The target is an HPr domain-containing protein from Eubacteriales.

Target sequence: MLKKDVFFRTMSDIQNFNKIAFRCDYDVDLQQGKYLVDAKSIMGIFSMDVGKPLVLVLHTEEEEELLKFQDYFKEEIEG

Starting minibinder sequence: SLSPEQVRQFGAFYEAKKVLLKAIDTGSEDELVRRLMKVHEKHGVEVSEADTRRIVQKAQANSDLYKRMISEYLAEQAQ

Folding the sequences together gives this model.
Amino acid sequence: MLKKDVFFRTMSDIQNFNKIAFRCDYDVDLQQGKYLVDAKSIMGIFSMDVGKPLVLVLHTEEEEELLKFQDYFKEEIEG
Amino acid sequence: SLSPEQVRQFGAFYEAKKVLLKAIDTGSEDELVRRLMKVHEKHGVEVSEADTRRIVQKAQANSDLYKRMISEYLAEQAQ
């Protein structure tokens, strides 16, 4: 399994993220604290606290698959 | 293009945002849960009452943030 911290800035980010996850042939989850939701369910994603970081979980060994989600990676602010 | 399931999910997502924007500050938690469950049923989308309640609770706890994000989303979808 591959994991990466992600953050959604807008509702459109959530929708576009969900579109990417839906096309994956493997399971894709979002984790936040004790909660785990199927990222292929847009309403499931919305049930999370979307104003805070979440952990993307890809059920695959192909590390390049993380790059599909790079627009949503939690990044440091640069000046 | 979207699958038939994605079309149903995105339709529910869009209508749920209109319900929340209109009633997030004035509706009770129970009333909003009931209204959102009807939206899910109308669109043929399976979302648990527990997940729906979490959506309402998070939105009402962060109402200014959620209203801003929802307003931006709805404006984008109207174009």

All structures here are computer models, and all effects on binding are predicted from them rather than measured.

## Variant 1: Q9H

In helix 1 of the starting design, which is the first reference, Q9 hydrogen-bonds to the backbone of target I42. With histidine in its place, predicted affinity falls sharply. H9 only grazes I42, and binder K17 loses contact with target M11. The shorter, stiffer side chain probably cannot reach the backbone as the glutamine amide does.

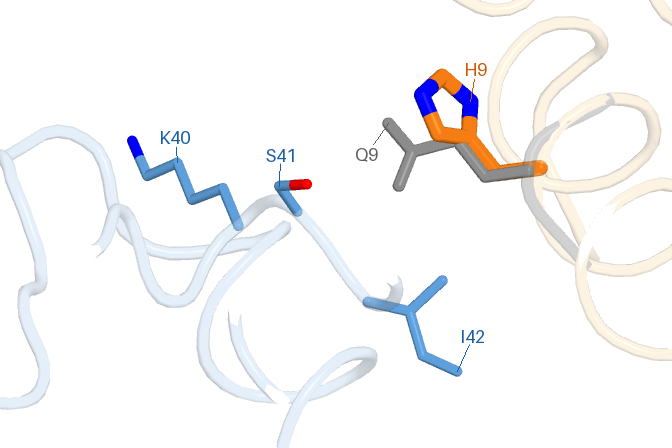
Q9H beside target K40, S41 and I42, with the old side chain in gray, the new one in orange and target residues in blue. The close-ups each come from a single predicted structure, whose polar contacts are dashed; the discussion ignores those that don't recur across predictions.

## Variant 2: I55L

The substitution I55L alters a helix 3 residue that rests against target F46 and S47. The variant is far inferior by the score. It cannot be placed reliably on the target, so there are no contacts to explain the result, although the site may depend on isoleucine's particular branching.

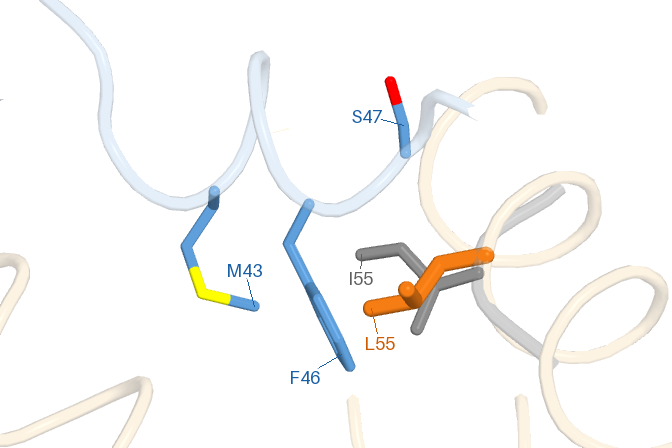
I55L, superimposed on the reference pose, with target M43, F46 and S47.

## Variant 3: K58N

Binder K58, in helix 3, lies against target D49. When it becomes asparagine, predicted binding is greatly improved. N58 keeps that contact and adds hydrogen bonds to the backbone of target S47 and M48. Its short amide appears well matched to the main chain exposed where a target helix gives way to a loop. This variant becomes the reference.

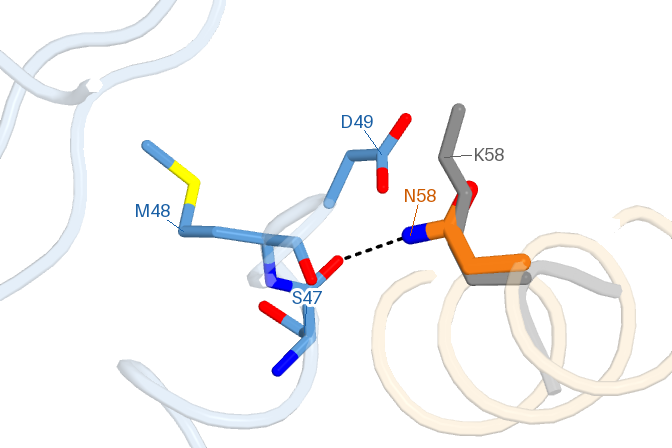
K58N with target S47, M48 and D49.

## Variant 4: N58F

Phenylalanine now replaces binder N58, which bonds to the backbone of target S47 and M48 and touches D49. Predicted affinity falls steeply, and N58 is retained. The ring touches all three residues but cannot form the hydrogen bonds, suggesting that polar pairing matters more here than covering the surface.

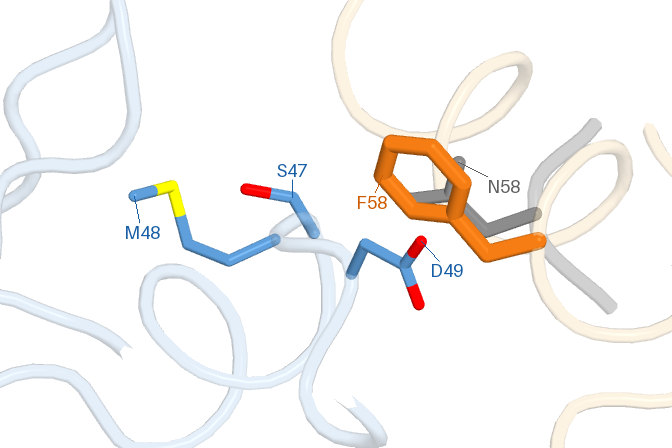
N58F with target S47, M48 and D49.

## Variant 5: F10W

F10, in binder helix 1, sits against target Q15, K19 and I42. Enlarging it to tryptophan leaves predicted binding much reduced. W10 keeps all three contacts and adds a hydrogen bond to target N18, while binder F13 and K17 lose touch with target I14 and M11, respectively. The larger ring may shift the helix at a cost that the extra bond does not repay.

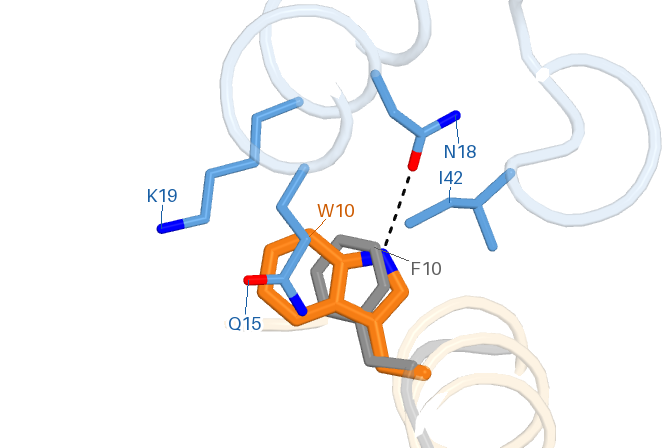
F10W among target Q15, N18, K19 and I42.

## Variant 6: Q9E

Binder Q9, which touches target I42 and bonds to its backbone, is exchanged for the similarly shaped glutamate. Predicted affinity falls. E9 makes only glancing contact with target K40, S41 and I42, and binder F13 and K17 lose the same contacts as in variant 5. A likely reason is that the backbone needs a hydrogen-bond donor, which an amide supplies and a carboxylate does not.

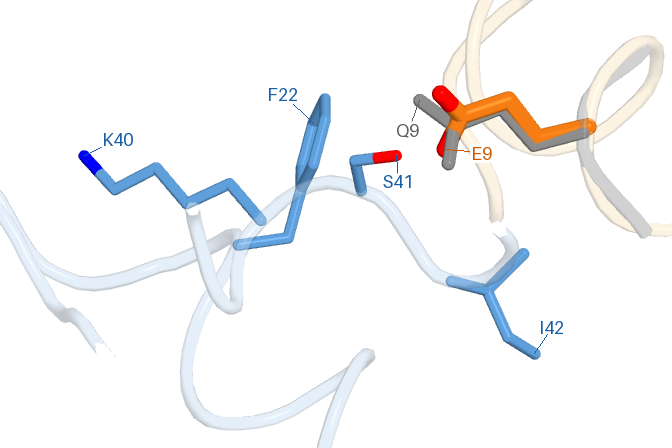
Q9E with target F22, K40, S41 and I42.

## Variant 7: Y73L

In binder helix 4, Y73 contacts target M11 and Q15 and hydrogen-bonds to the latter. The leucine variant is far inferior by the score. L73 touches target M11 and S12 but not Q15, and the bond between binder E76 and target S12 also disappears. Tyrosine seems to suit this partly polar patch by offering both a broad ring and a hydroxyl group.

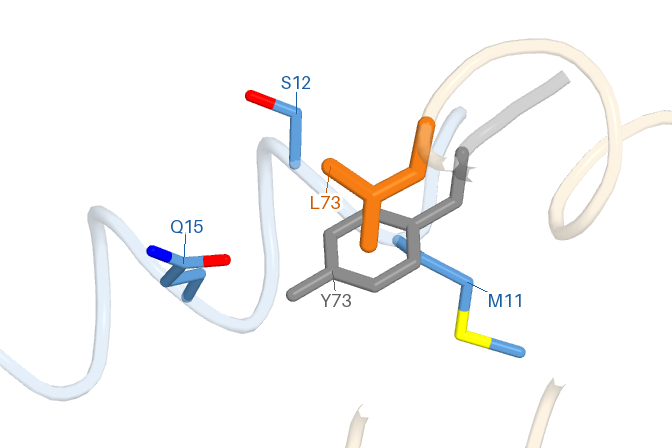
Y73L with target M11, S12 and Q15.

## Variant 8: R54W

Tryptophan takes the place of R54, a helix 3 residue that leans on target Y35 and bonds to the backbone of target S47. Predicted binding is strongly reduced. W54 touches both residues without that bond, while binder N62 gains a hydrogen bond to target D49 and binder Y66 gains one to the backbone of target V50. These contacts do not readily explain so large a loss; the bulky, mostly nonpolar ring may fit poorly.

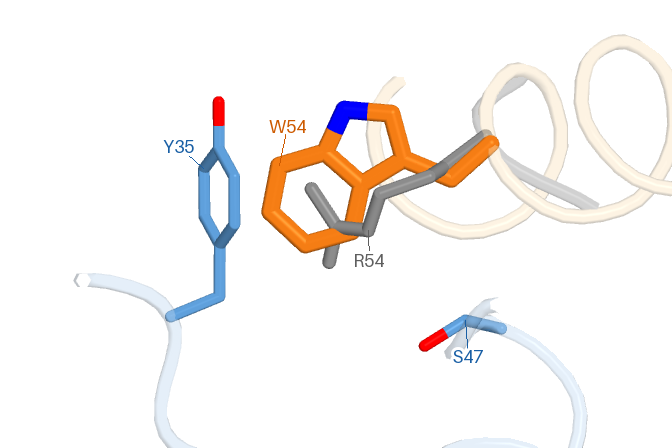
R54W beside target Y35 and S47.

## Variant 9: Q77Y

Near the end of binder helix 4, Q77 only brushes target Q15. Predicted affinity falls when it is changed to tyrosine. Y77 finds no consistent partner on the target, so its ring adds no packing, but the contacts leave the penalty itself unexplained.

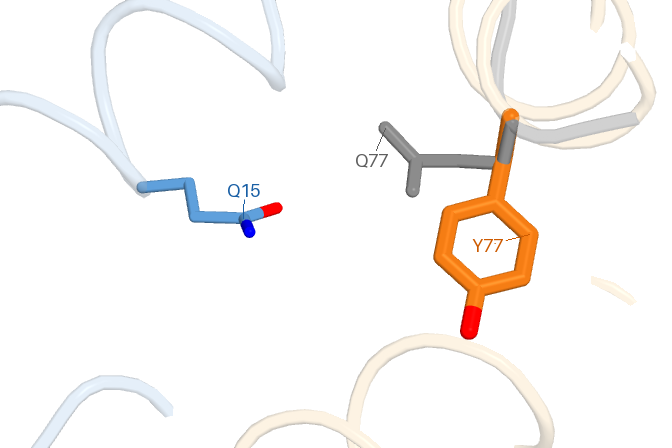
Q77Y with target Q15.

## Variant 10: Q9I

The substitution Q9I puts a branched hydrocarbon where the binder's glutamine bonds to the backbone of target I42. By the score, the result is far inferior to the reference. The model gives no dependable arrangement of the complex. Isoleucine has no side-chain donor, however, so the outcome is consistent with a need for the bond that histidine and glutamate also lose.

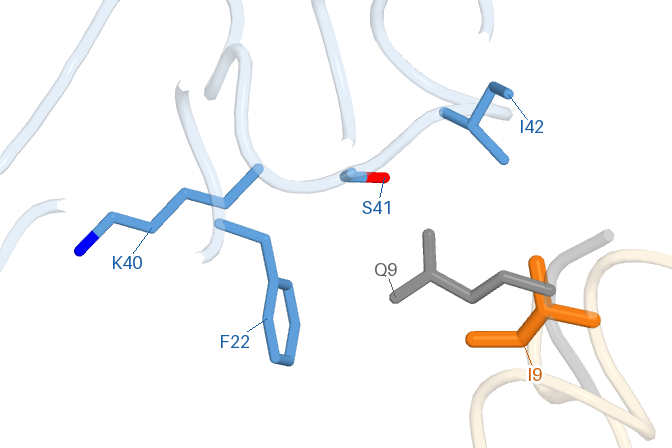
Q9I with target F22, K40, S41 and I42.

## Variant 11: Y66M

Binder Y66, in helix 4, lies against target F46 and V50. With methionine here, predicted binding is reduced. M66 keeps F46 but trades V50 for target M11, and binder Y73 loses its hydrogen bond to target Q15. A flexible chain may brace this helix on the hydrophobic surface less well than a rigid ring.

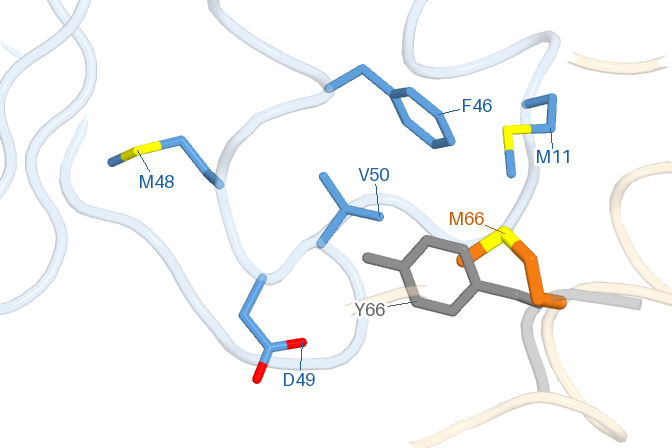
Y66M among target M11, F46, M48, D49 and V50.

## Variant 12: Q6H

Early in binder helix 1, Q6 rests on target F22. Histidine at this position makes predicted affinity fall markedly. H6 retains F22, reaches target K19 and hydrogen-bonds to target N18, but binder Y73 no longer bonds to target Q15. The local gains may come with a less favorable seating of the binder as a whole.

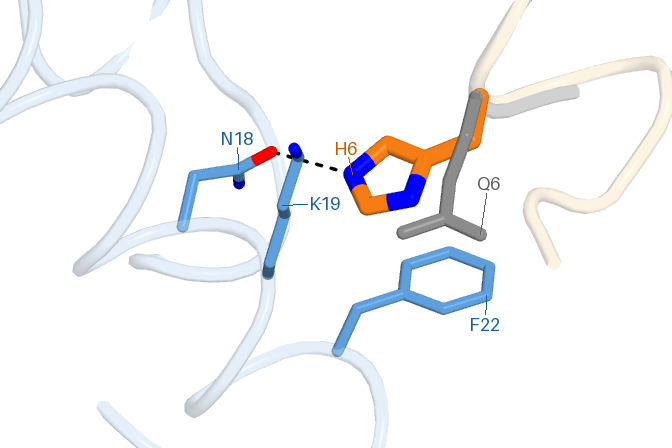
Q6H with target N18, K19 and F22.

## Variant 13: R54H

Binder R54, with its contact to target Y35 and its bond to the backbone of target S47, is changed to histidine. Predicted binding is essentially unchanged, and the reference keeps arginine. Like tryptophan, H54 touches Y35 and S47 without the hydrogen bond, and binder Y66 again bonds to the backbone of target V50. Losing arginine's bond is therefore unlikely to explain variant 8 alone; the size or low polarity of tryptophan is a more plausible cause.

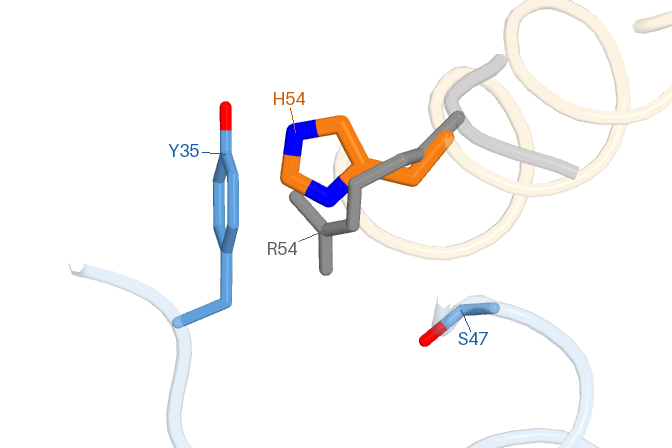
R54H beside target Y35 and S47.

## Variant 14: M69Q

M69, in binder helix 4, contacts target T10 and M11. The glutamine variant is about level with the reference by the score and is not carried forward. Q69 keeps M11 and exchanges the T10 contact for a hydrogen bond to the backbone of target R9. Nearby, binder Y66 shifts from target V50 to M11, and binder Y73 gains target S12. The gains and losses appear to cancel.

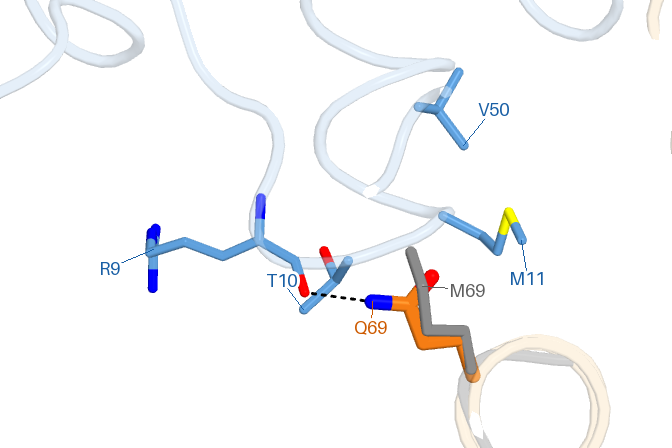
M69Q with target R9, T10, M11 and V50.

## Variant 15: F10V

Valine replaces binder F10, whose ring spans target Q15, K19 and I42. A large fall in predicted affinity follows. V10 has only a faint contact with Q15 and is probably too short to fill the site. Taken with F10W, this points to a narrow preference for a side chain of phenylalanine's size.

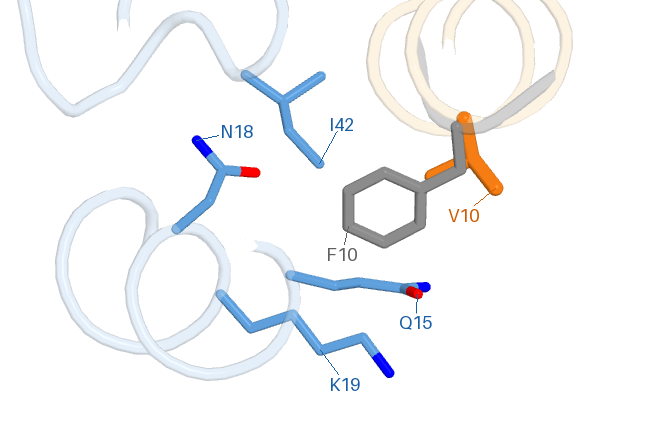
F10V with target Q15, N18, K19 and I42.

## Variant 16: K17L

In binder helix 1, K17 lies against target M11 and F46. On substitution with leucine, predicted affinity rises substantially. L17 touches the same two residues, while binder Y73 gains target S12 and binder F13 loses target I14. The likely benefit is a better chemical match, since leucine covers two nonpolar side chains without bringing a charge near them. The I14 contact, also lost in several inferior variants, seems dispensable. The reference now carries both K17L and K58N.

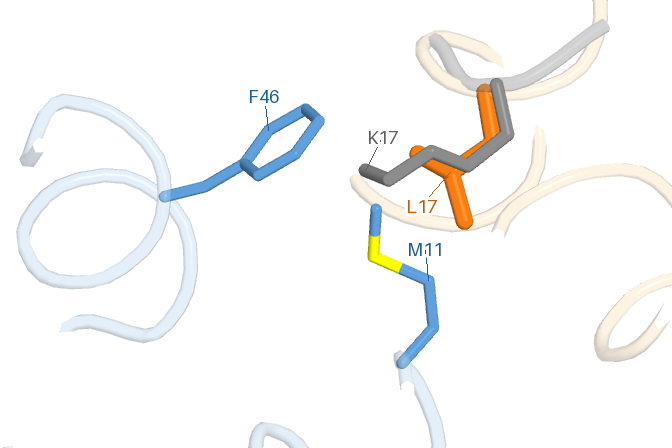
K17L beside target M11 and F46.

## Variant 17: Q77K

Lysine is introduced at binder Q77, which scarcely reaches target Q15. Predicted binding stays about the same, so glutamine remains. K77 does form a hydrogen bond to Q15, but a bond made by a flexible side chain at the rim of an interface may be worth little more than the bonds to water it replaces.

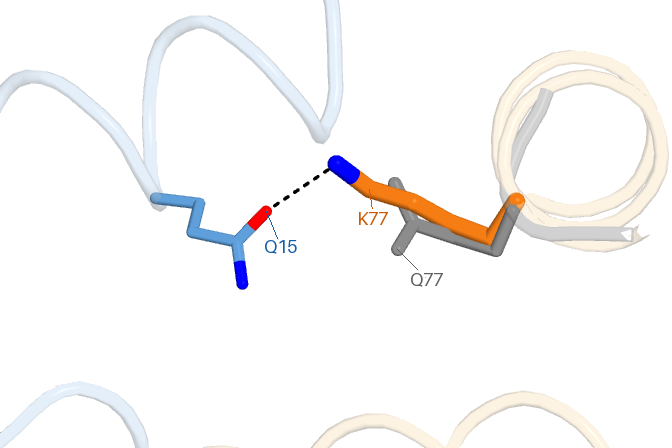
Q77K with target Q15.

## Variant 18: D51S

Binder D51, in helix 3, touches target S47. Shortening it to serine leaves predicted affinity nearly unchanged, and the substitution is not adopted. S51 almost loses contact with S47, which suggests that neither this contact nor the negative charge contributes much.

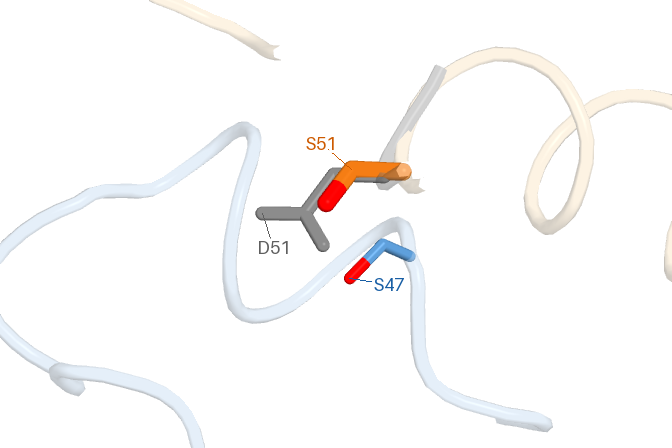
D51S with target S47.

## Variant 19: A16F

A16, in binder helix 1, makes only marginal contact with target M43. When it becomes phenylalanine, predicted binding is greatly reduced. F16 presses against target M43 and F46, and binder L2 and I55 gain contacts with target K19 and M43, respectively. However, binder Q9 loses its bond to the backbone of target I42, binder L20 leaves target F46, and binder N58 leaves target D49. The ring probably acts as a wedge that displaces more valuable interactions.

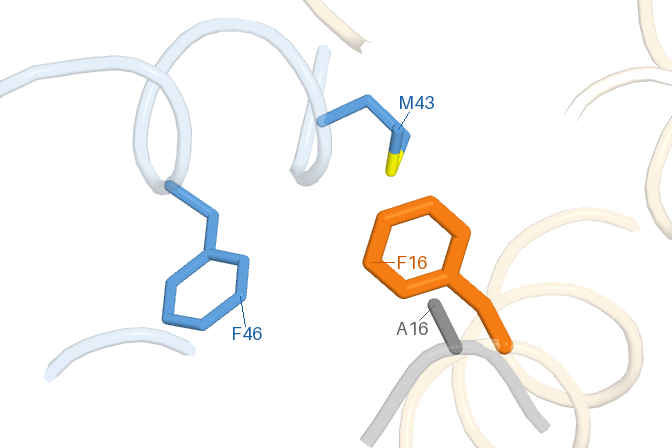
A16F beside target M43 and F46.

## The final design

The best design is variant 16, which combines K17L with K58N. Its predicted affinity is far above that of the starting design, and its interface is modelled with confidence.

Final sequence: SLSPEQVRQFGAFYEALKVLLKAIDTGSEDELVRRLMKVHEKHGVEVSEADTRRIVQNAQANSDLYKRMISEYLAEQAQ

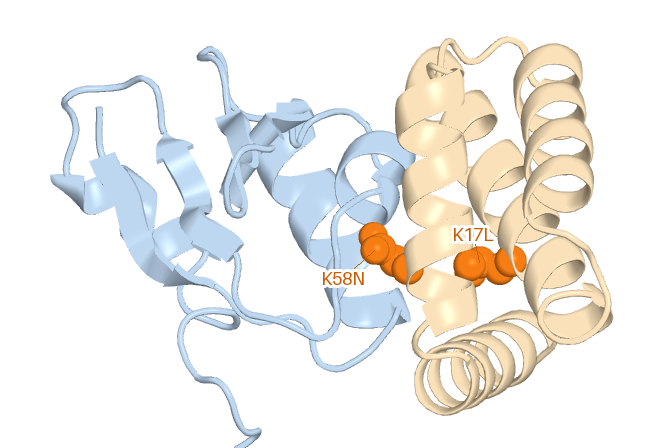
The final complex, with the target in pale blue, the binder in pale orange and the side chains changed by K17L and K58N as orange spheres.

## What the target wants from a binder

The predictions favor nonpolar side chains over the target's hydrophobic surface of M11, I42, M43, F46 and V50. Binder F13, L17, L20, I55 and Y66 all meet target F46, and binder F10 joins F13 on target I42. Leucine is strongly preferred to lysine at binder position 17. Shape matters as well: phenylalanine is favored over tryptophan and valine at 10, isoleucine over leucine at 55, and tyrosine over methionine at 66.

Around this core, the predictions favor amides that hydrogen-bond to the target's backbone, namely binder Q9 to target I42 and binder N58 to target S47 and M48. They also favor tyrosine at binder position 73, where it both covers target M11 and bonds to target Q15. The binder is more tolerant at positions 51, 54, 69 and 77, which each accept a different polar residue with little predicted change.

The changes to avoid are those that remove the two amides or add aromatic bulk at binder positions 6, 10, 16, 54 and 77, although the small histidine ring is tolerated at 54. Several of these substitutions create new contacts yet lower predicted affinity. The models favor side chains that match the chemistry of the surface they touch while leaving the main interactions of their neighbors in place.